A histidine, the only one in the binding site, lay beside an asparagine on the largely helical surface studied here. The target was a bacterial integrase SAM-like N-terminal domain-containing protein, and the binder was a 94-residue minibinder. All structures and binding outcomes came from computational prediction, and none was measured.

Target sequence: MNEQKQLSEVIDLWKIDKKQYVKKSSFSAYTLLIENHLLPNFGNKIAIEEADVQNFVFQKLETGLSHKTIKDILIVLKMILKFGAKNKWLQYTPFDIQFPTEREKHTIEVLTKSDQKK

Starting binder sequence: NEREEVEEFFDRQFEIIDEFLEEFEEDEDAVRFARDLQRMLRSLFRKLASQGYSLAEIINAVSEVITKVFRRHDFEFDDDFDDDDFDDLFRRRR

Computed backbone of the complex, before any changes:
């Protein structure tokens, strides 16, 4: 079988497979990041191009997402793309994604809840 | 309108978390993470929902909370250390 699949279809299959191997808390976090970032931006794509991922990074930086959180999202995307490529549902070539300096980006102050102590 | 979109977005987050609480009820660490995340996201909703932020900004703020709470529970995102099997050009992060 060598048909291409949309990323959303690969994600569904990846979840079934990955659920066996990861901590439940990790799977929960992956699911939320998939729902919030990967499905809306890439779910209908059969091919994920490096330029598309680079544009995603720039867009998220402009709306205030930190380097660290974006890199976590990209880790999840990588796992899904490698899974899809191993099963021949997607073509995947590793990306070289550029992260500019982020220190001047605005952040919503409420996100620093650790300063407030619970 | 924007307020309704934000409310629907948070409702979706809470639905997903409720499913995890139901499914993973026997895993104390997973339940503690999910309940902590619920509390933090309810607080975030109260602070942001009427302040005119775009949905994109709200999604990002929620994602910062998700990853922050996740790390506070000493979990880490699983990076496949065996990515050299087939795709070894992709560099791992330390």
């Amino acid at each position: 079988m060598n048909e291409q699949k949309q990323l959303s279809e690969v994600i569904d299959l990846w979840k079934i497979d990955k659920k066996q191997y990861v901590k439940k808390s990790s799977f929960s976090a992956y699911t939320l990041l998939i729902e919030n970032h990967l499905l809306p931006n890439f779910g209908n794509k059969i091919a994920i191009e490096e330029a598309d991922v680079q544009n995603f990074v720039f867009q998220k930086l402009e709306t205030g997402l930190s380097h660290k959180t974006i890199k976590d999202i990209l880790i999840v995307l990588k796992m899904i793309l490698k899974f899809g490529a191993k099963n021949k549902w997607l073509q995947y070539t590793p990306f070289d994604i550029q992260f500019p300096t982020e220190r001047e980006k605005h952040t919503i102050e409420v996100l620093t809840k650790s300063d407030q102590k619970k | 309108n924007e307020r309704e979109e934000v409310e629907e977005f948070f409702d979706r987050q809470f639905e997903i978390i409720d499913e995890f609480l139901e499914e993973f009820e026997e895993d104390e660490d997973a339940v503690r993470f999910a309940r902590d995340l619920q509390r933090m996201l309810r607080s975030l909703f109260r602070k942001l929902a009427s302040q005119g932020y775009s949905l994109a900004e709200i999604i990002n703020a929620v994602s910062e909370v998700i990853t922050k709470v996740f790390r506070r529970h000493d979990f880490e995102f699983d990076d496949d250390f065996d990515d050299d099997d087939f795709d070894d050009l992709f560099r791992r992060r330390r």

Each variant was made from, and compared with, the best design so far, called the parent.

## Q13->S, E64->Q and V65->L

Binder Q13, in helix 1, hydrogen-bonded to target N36. In helix 3, E64 hydrogen-bonded to target S66 and T69, while V65 grazed target L111. Together, the changes were predicted to destabilize the complex severely. S13 no longer reached N36, and Q64 kept only the hydrogen bond to the S66 backbone. These losses probably mattered, although no single change could be blamed.

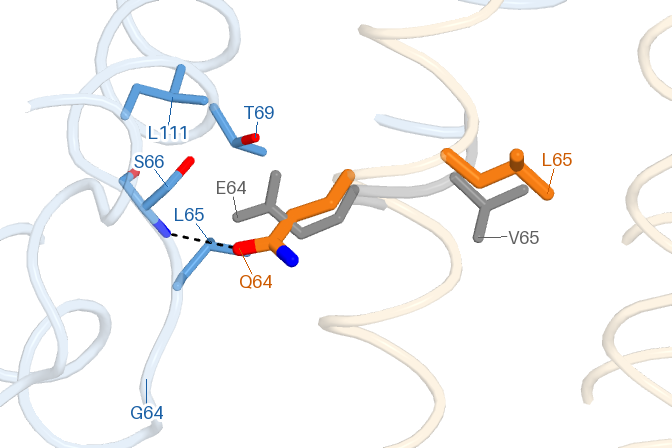
E64->Q and V65->L near target S66, T69 and L111, with old side chains in gray, new ones in orange and target residues in blue. Dashes in these pictures mark polar contacts in a single prediction; the text follows the consensus of the predictions, so the two can differ.

## F9->S, N60->F and T67->N

Binder F9 rested on target N36, while N60 and T67 of helix 3 hydrogen-bonded to target T63 and T69, respectively. The variant showed far poorer predicted binding. No reliable pose emerged, so its contacts could not be read. A phenylalanine side chain cannot form the hydrogen bonds that N60 made, which offered one possible explanation.

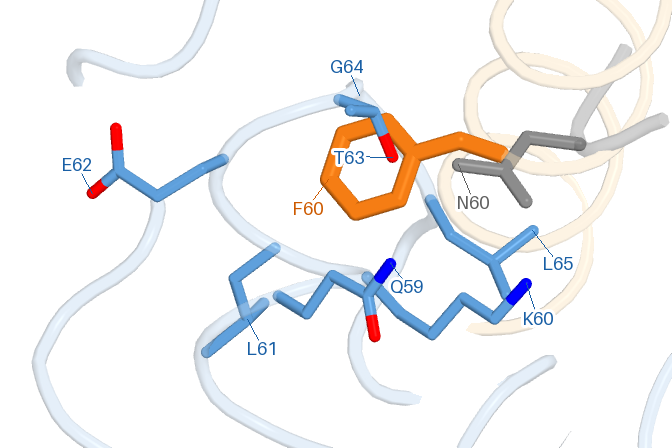
N60->F near target T63 and L65, with the variant overlaid on the parent's pose.

## L44->I, N60->Q and R72->Y

Binder L44, in helix 2, lay against target V110, N60 bonded to the side chain and backbone of target T63, and R72 had no lasting contact. The modelled binder now bound much less readily, and its placement was uncertain. Glutamine retains the amide but adds a carbon, so position 60 may have had little room, though the other changes could also have been responsible.

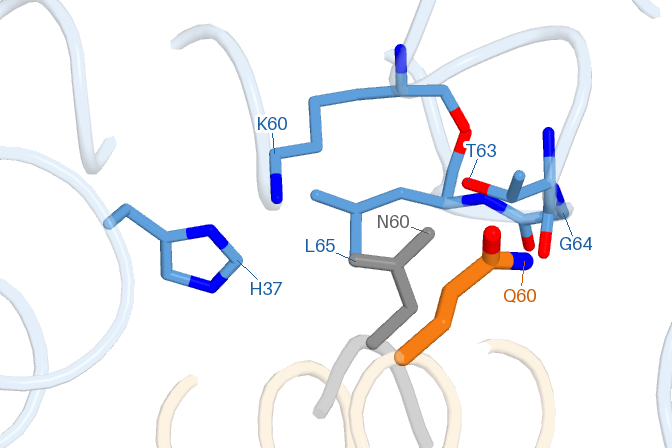
N60->Q near target H37, T63 and L65, with the variant overlaid on the parent's pose.

## A30->V, K68->M and F75->V

Binder A30, in helix 2, sat against target K24 and S25. K68 brushed target L111, and the loop residue F75 touched S25. Relative to the parent, predicted binding deteriorated sharply. V75 met target S25, S26 and A29, but V30 lost contact and the binder shifted, bringing its R12 near the like charge of target K15. A branched side chain may have fitted poorly in the alanine's place.

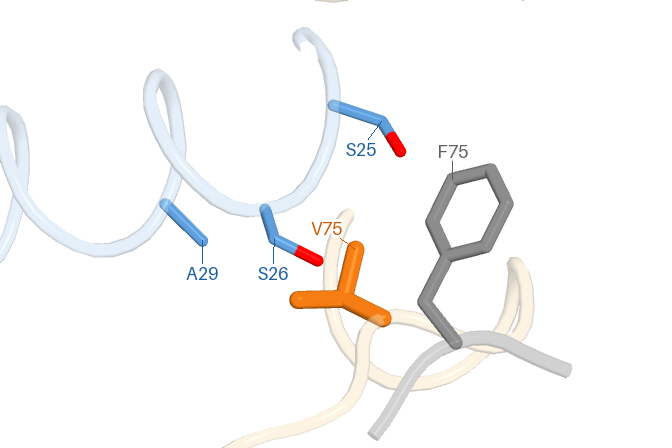
F75->V beside target S25, S26 and A29.

## E64->D

Binder E64 hydrogen-bonded to target S66 and T69 and also leaned on L65 and L111. With aspartate introduced, binding was expected to improve, and this variant became the parent. D64 gave up the packing but kept the hydrogen bonds, and binder D82 gained a salt bridge to target K82. The shorter side chain probably presented its carboxylate to the backbone and hydroxyl groups with less flexibility to lose on binding.

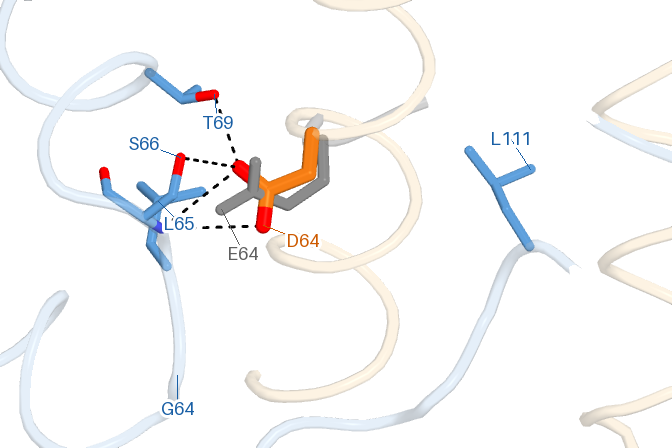
E64->D beside target L65, S66, T69 and L111.

## L89->N

Binder L89, in helix 4, had no steady partner on the target. Following the change, predicted binding was essentially unaltered, and the parent was kept. N89 also made no steady contact. The pose moved and the salt bridge from binder D82 to target K82 disappeared, suggesting that this pairing contributed little.

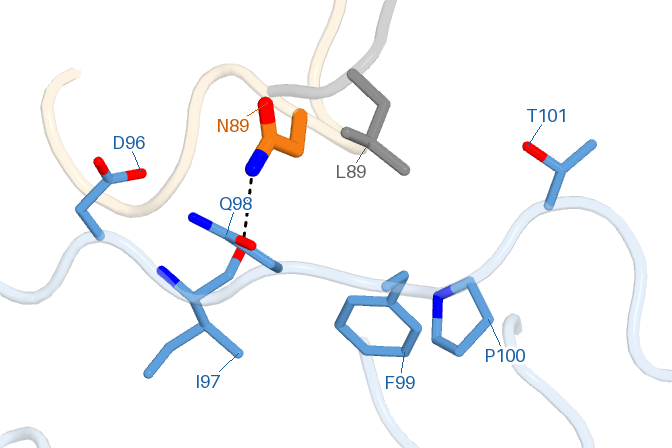
L89->N near target D96, I97 and F99.

## F86->L

Binder F86, also in helix 4, rested on target I75. The change left the modelled complex about as stable as before. The smaller leucine lost that contact, and the bridge to target K82 again vanished. This hydrophobic contact therefore appeared to be peripheral.

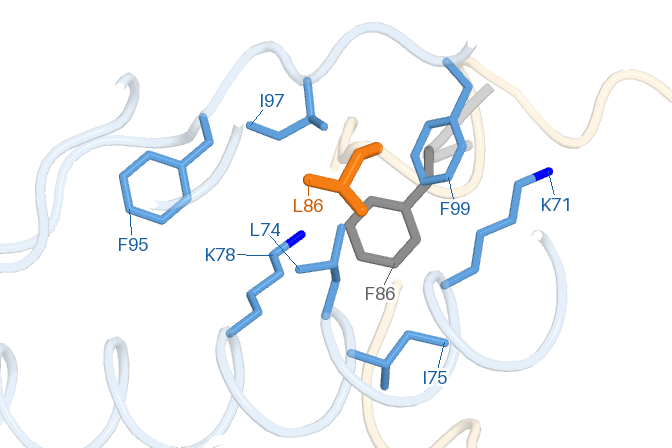
F86->L near target K71, L74 and I75.

## F81->M

Binder F81, in the loop after helix 3, lay along target K78. The variant showed roughly unchanged predicted binding. Methionine kept that contact and also reached target I75, so a flexible nonpolar chain seemed to serve as well as a ring.

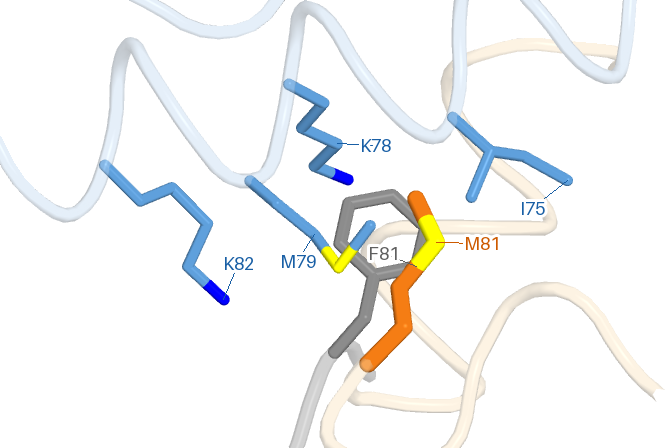
F81->M beside target I75 and K78.

## F70->K

Binder F70, in helix 3, covered target S25, S26 and A29. The modelled variant bound about as readily as the parent. K70 still touched S26 and A29, presumably through its hydrocarbon stem. Binder F75 and F77 lost some packing, which a new salt bridge from binder D74 to target K23 may have offset.

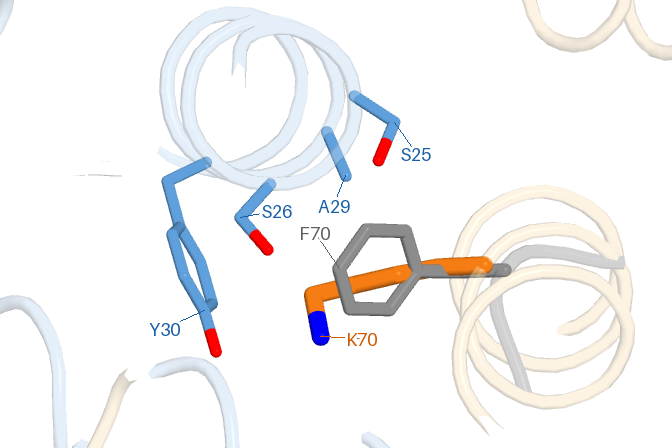
F70->K beside target S25, S26, A29 and Y30.

## F9->W

Binder F9, early in helix 1, lay against target N36. Compared with the parent, computed binding deteriorated greatly. W9 added a hydrogen bond to N36, but the pose shifted: binder I16 left target E35, F20 left T31, and E23 lost its salt bridge to K19. The larger ring probably displaced the helix, at a cost that the new bond could not repay.

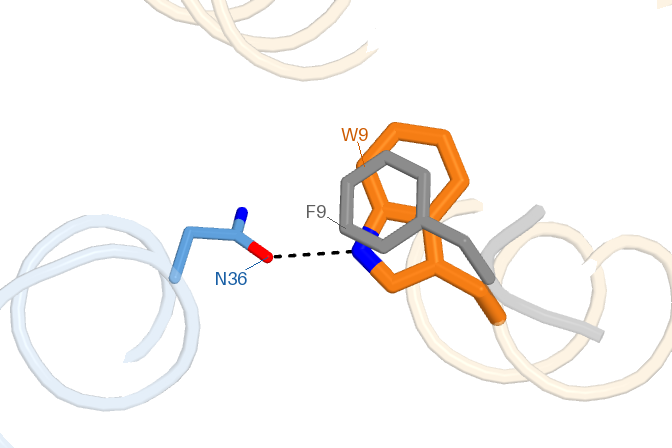
F9->W beside target N36.

## M40->R

Binder M40, in helix 2, made no persistent contact with the target. With arginine in its place, binding was expected to stay about the same. The pose moved, but R40 found no partner either, so the added charge apparently went unused.

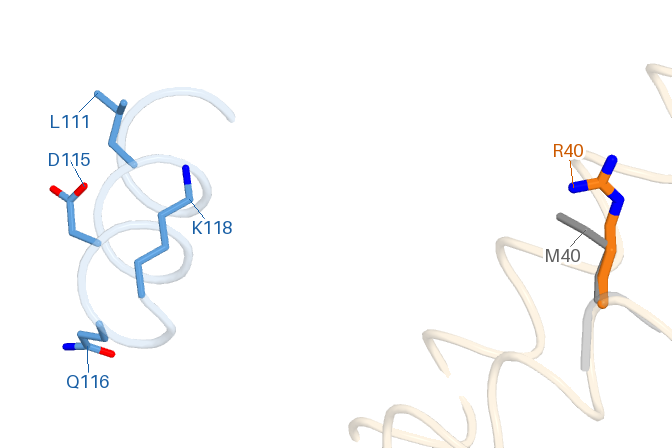
M40->R near target L111, D115 and K118.

## A30->E, L44->Q and A61->L

In this parent, binder A30 touched target K24, L44 had no steady contact, and A61 of helix 3 grazed target I108. Following these changes, predicted binding was reduced. E30 gained hydrogen bonds to target S25, while Q44 and L61 made no steady contact, and binder D27 left target K24. The contacts did not clearly explain the result, although disturbed packing within the binder was a possibility.

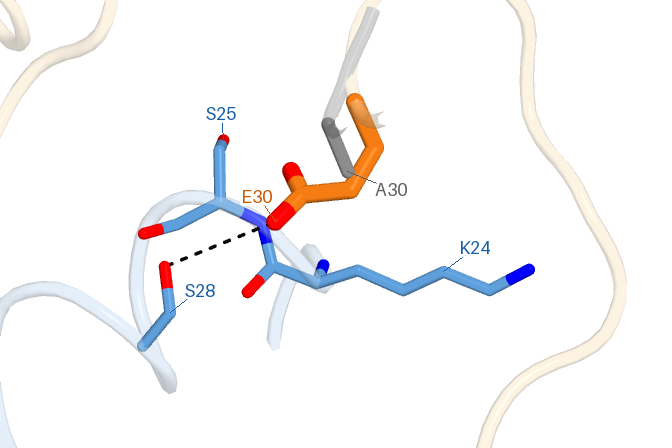
A30->E beside target K24, S25 and S28.

## R12->K, N60->S and L89->W

Binder R12 formed a salt bridge with target E35, N60 bonded to target T63, and L89 lacked a steady partner. The combination left the predicted stability of the complex much as it was. K12 preserved the bridge, and S60 kept a hydrogen bond to T63, consistent with a preference there for small polar residues. W89 settled against target K78, L81, Y92 and F95, but binder F77 lost packing, so gains and losses may have cancelled.

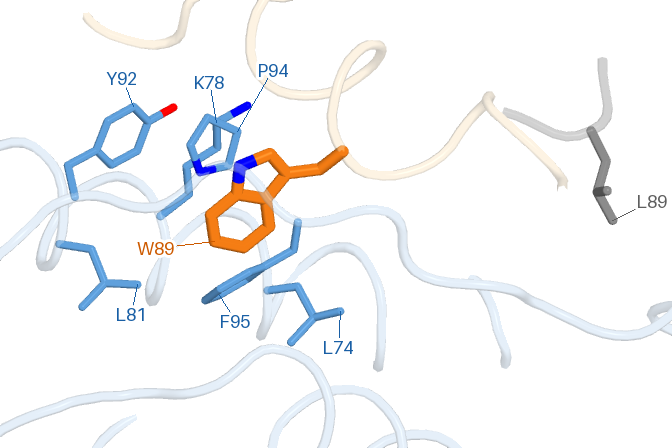
L89->W near target K78, L81, Y92 and F95, with the parent overlaid on the variant's pose.

## E57->R, A61->I and D64->Y

In helix 3, binder E57 and A61 lightly touched target T63 and I108, respectively, while D64 bonded to target S66 and T69. The variant showed much poorer predicted binding and had no dependable pose. Replacing the compact carboxylate with a bulky ring was a plausible cause, though its effect could not be separated from the others.

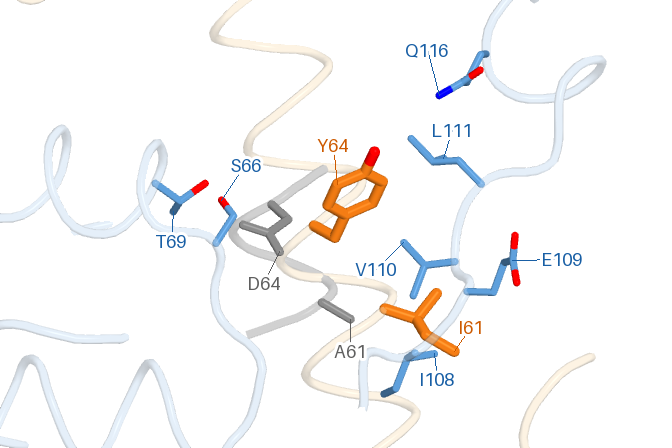
D64->Y and A61->I near target S66, T69, I108 and L111, with the variant overlaid on the parent's pose.

## I16->L, Q51->V and F70->W

Binder I16 lay against target L32 and E35, the loop residue Q51 had no steady contact, and F70 covered target S25, S26 and A29. The modelled binder now bound more readily, and this variant became the parent. L16 kept the same partners, and V51 stayed clear of the target. In a shifted pose, W70 hydrogen-bonded to S26 and packed against A29 and Y30, while binder K47 reached target D115. The indole, which combines a broad face with a hydrogen-bond donor, may have suited this partly polar patch, but the gain belonged to the changes as a set.

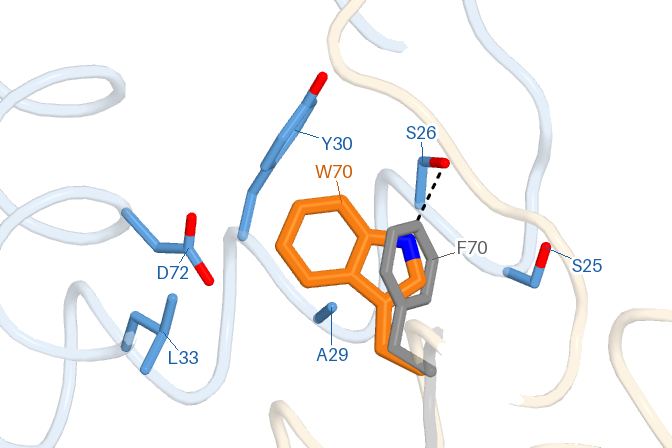
F70->W beside target S26, A29 and Y30.

## L16->Y, F24->M and D85->S

Binder L16 contacted target L32 and E35, F24 rested on target K24 and F27, and D85 brushed target K78. Against the new parent, predicted binding deteriorated. Y16 lay toward target S28 and T31 and away from E35, which also lost its salt bridge to binder R12, and M24 no longer touched F27. The tyrosine may have been too large to preserve the seating of helix 1.

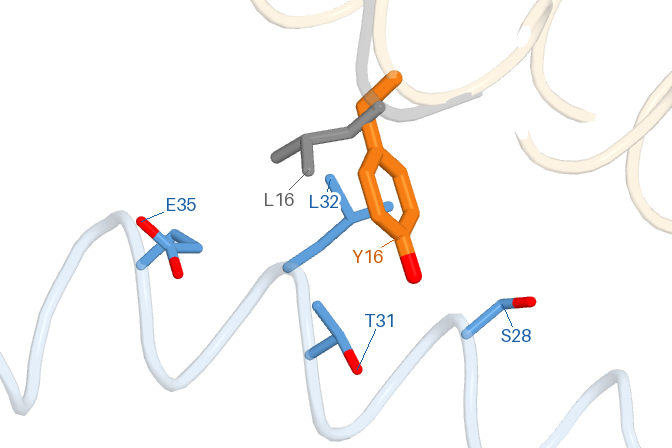
L16->Y beside target S28, T31, L32 and E35.

## Q13->E, E23->M and A61->L

Binder Q13 hydrogen-bonded to target N36, E23 formed a salt bridge with target K19, and A61 sat against target I108. With these changes, binding was expected to weaken greatly. E13 still bonded to N36, but M23 could not keep the bridge and L61 left I108. The binder shifted, taking its F9 off N36 and its F20 off target S28 and T31. Either the lost charge pair or the extra bulk at position 61 could have unseated it.

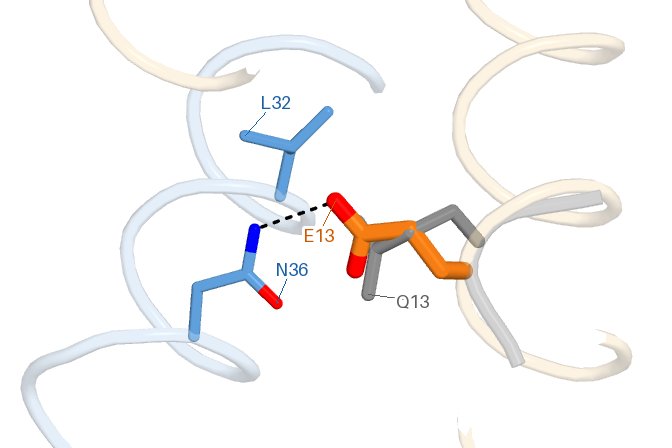
Q13->E beside target L32 and N36.

## F77->P

The binder's loop residue F77 lay against target Y30, D72, I75 and M79. Following the change, predicted binding was largely unaltered. Proline kept none of these contacts, and binder K47 left target D115. The contacts did not explain this tolerance, but the ring was apparently dispensable.

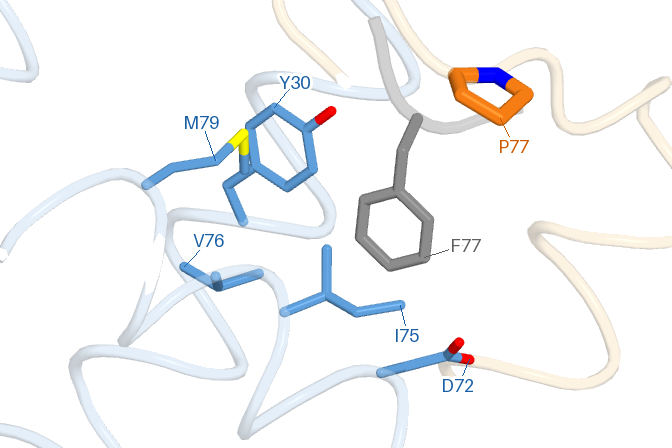
F77->P near target Y30, D72, I75 and M79.

## K47->S

Binder K47, in helix 2, hydrogen-bonded to the backbone of target S114 and touched D115. The change left the modelled complex about as stable as the parent's, so it was not retained. S47 only grazed target V110, suggesting that the lysine's contacts at this edge added little.

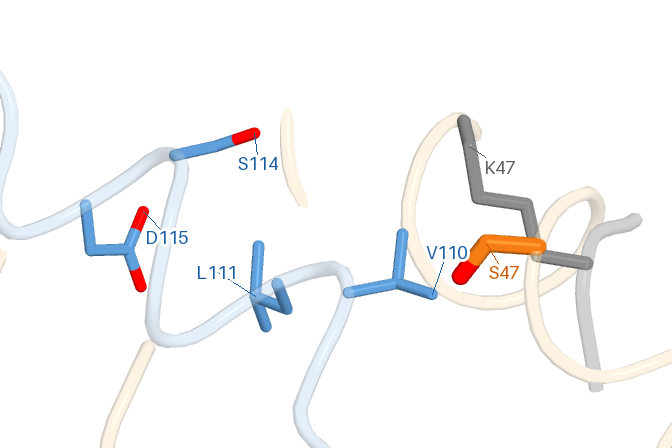
K47->S near target V110, S114 and D115.

## What the predictions favored

The best design carried E64->D together with I16->L, Q51->V and F70->W. It was predicted to bind better than the starting design, and its interface was modelled with confidence.

Final binder sequence: NEREEVEEFFDRQFELIDEFLEEFEEDEDAVRFARDLQRMLRSLFRKLASVGYSLAEIINAVSDVITKVWRRHDFEFDDDFDDDDFDDLFRRRR

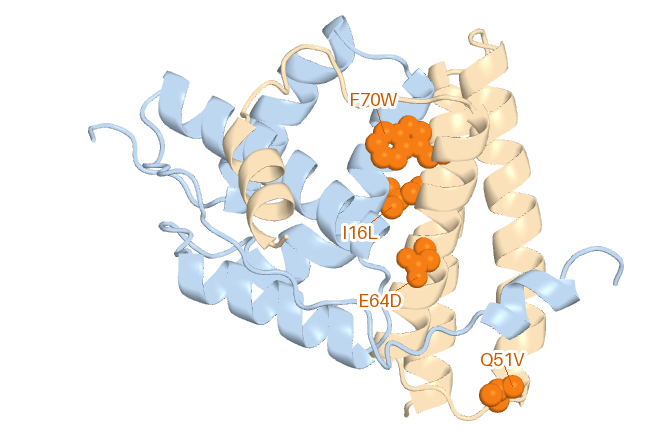
The final complex, with the target in pale blue, the binder in pale orange and the side chains that differ from the start as orange spheres.

The predictions favored an interface carried by binder helices 1 and 3. In helix 3, aspartate at position 64, facing target S66 and T69, was the only change shown to help by itself. It worked alongside a small polar residue at position 60, asparagine or serine, bonded to target T63. Binder S63 and T67 added hydrogen bonds to target H37 and T69, though their importance was not isolated. Tryptophan at position 70 was part of the best design, but that position also tolerated lysine.

In helix 1, the favored arrangement placed F9 and Q13 against target N36, leucine or isoleucine at position 16 against L32, and F20 against S28 and T31. Charges were complementary, with a basic residue at binder position 12 facing target E35 and glutamate at position 23 facing target K19.

The predictions chiefly disfavored added bulk at close contacts. Tryptophan at binder position 9 was harmful alone, and every variant that enlarged position 16, 30, 60, 61 or 64 fared worse, although always in company with other changes. Binder positions 40, 47, 77, 81, 86 and 89 accepted substitution with little effect. Extra contacts offered no assured benefit, and the predictions favored keeping both helices seated, with short polar side chains matched to the target's hydroxyl and backbone groups.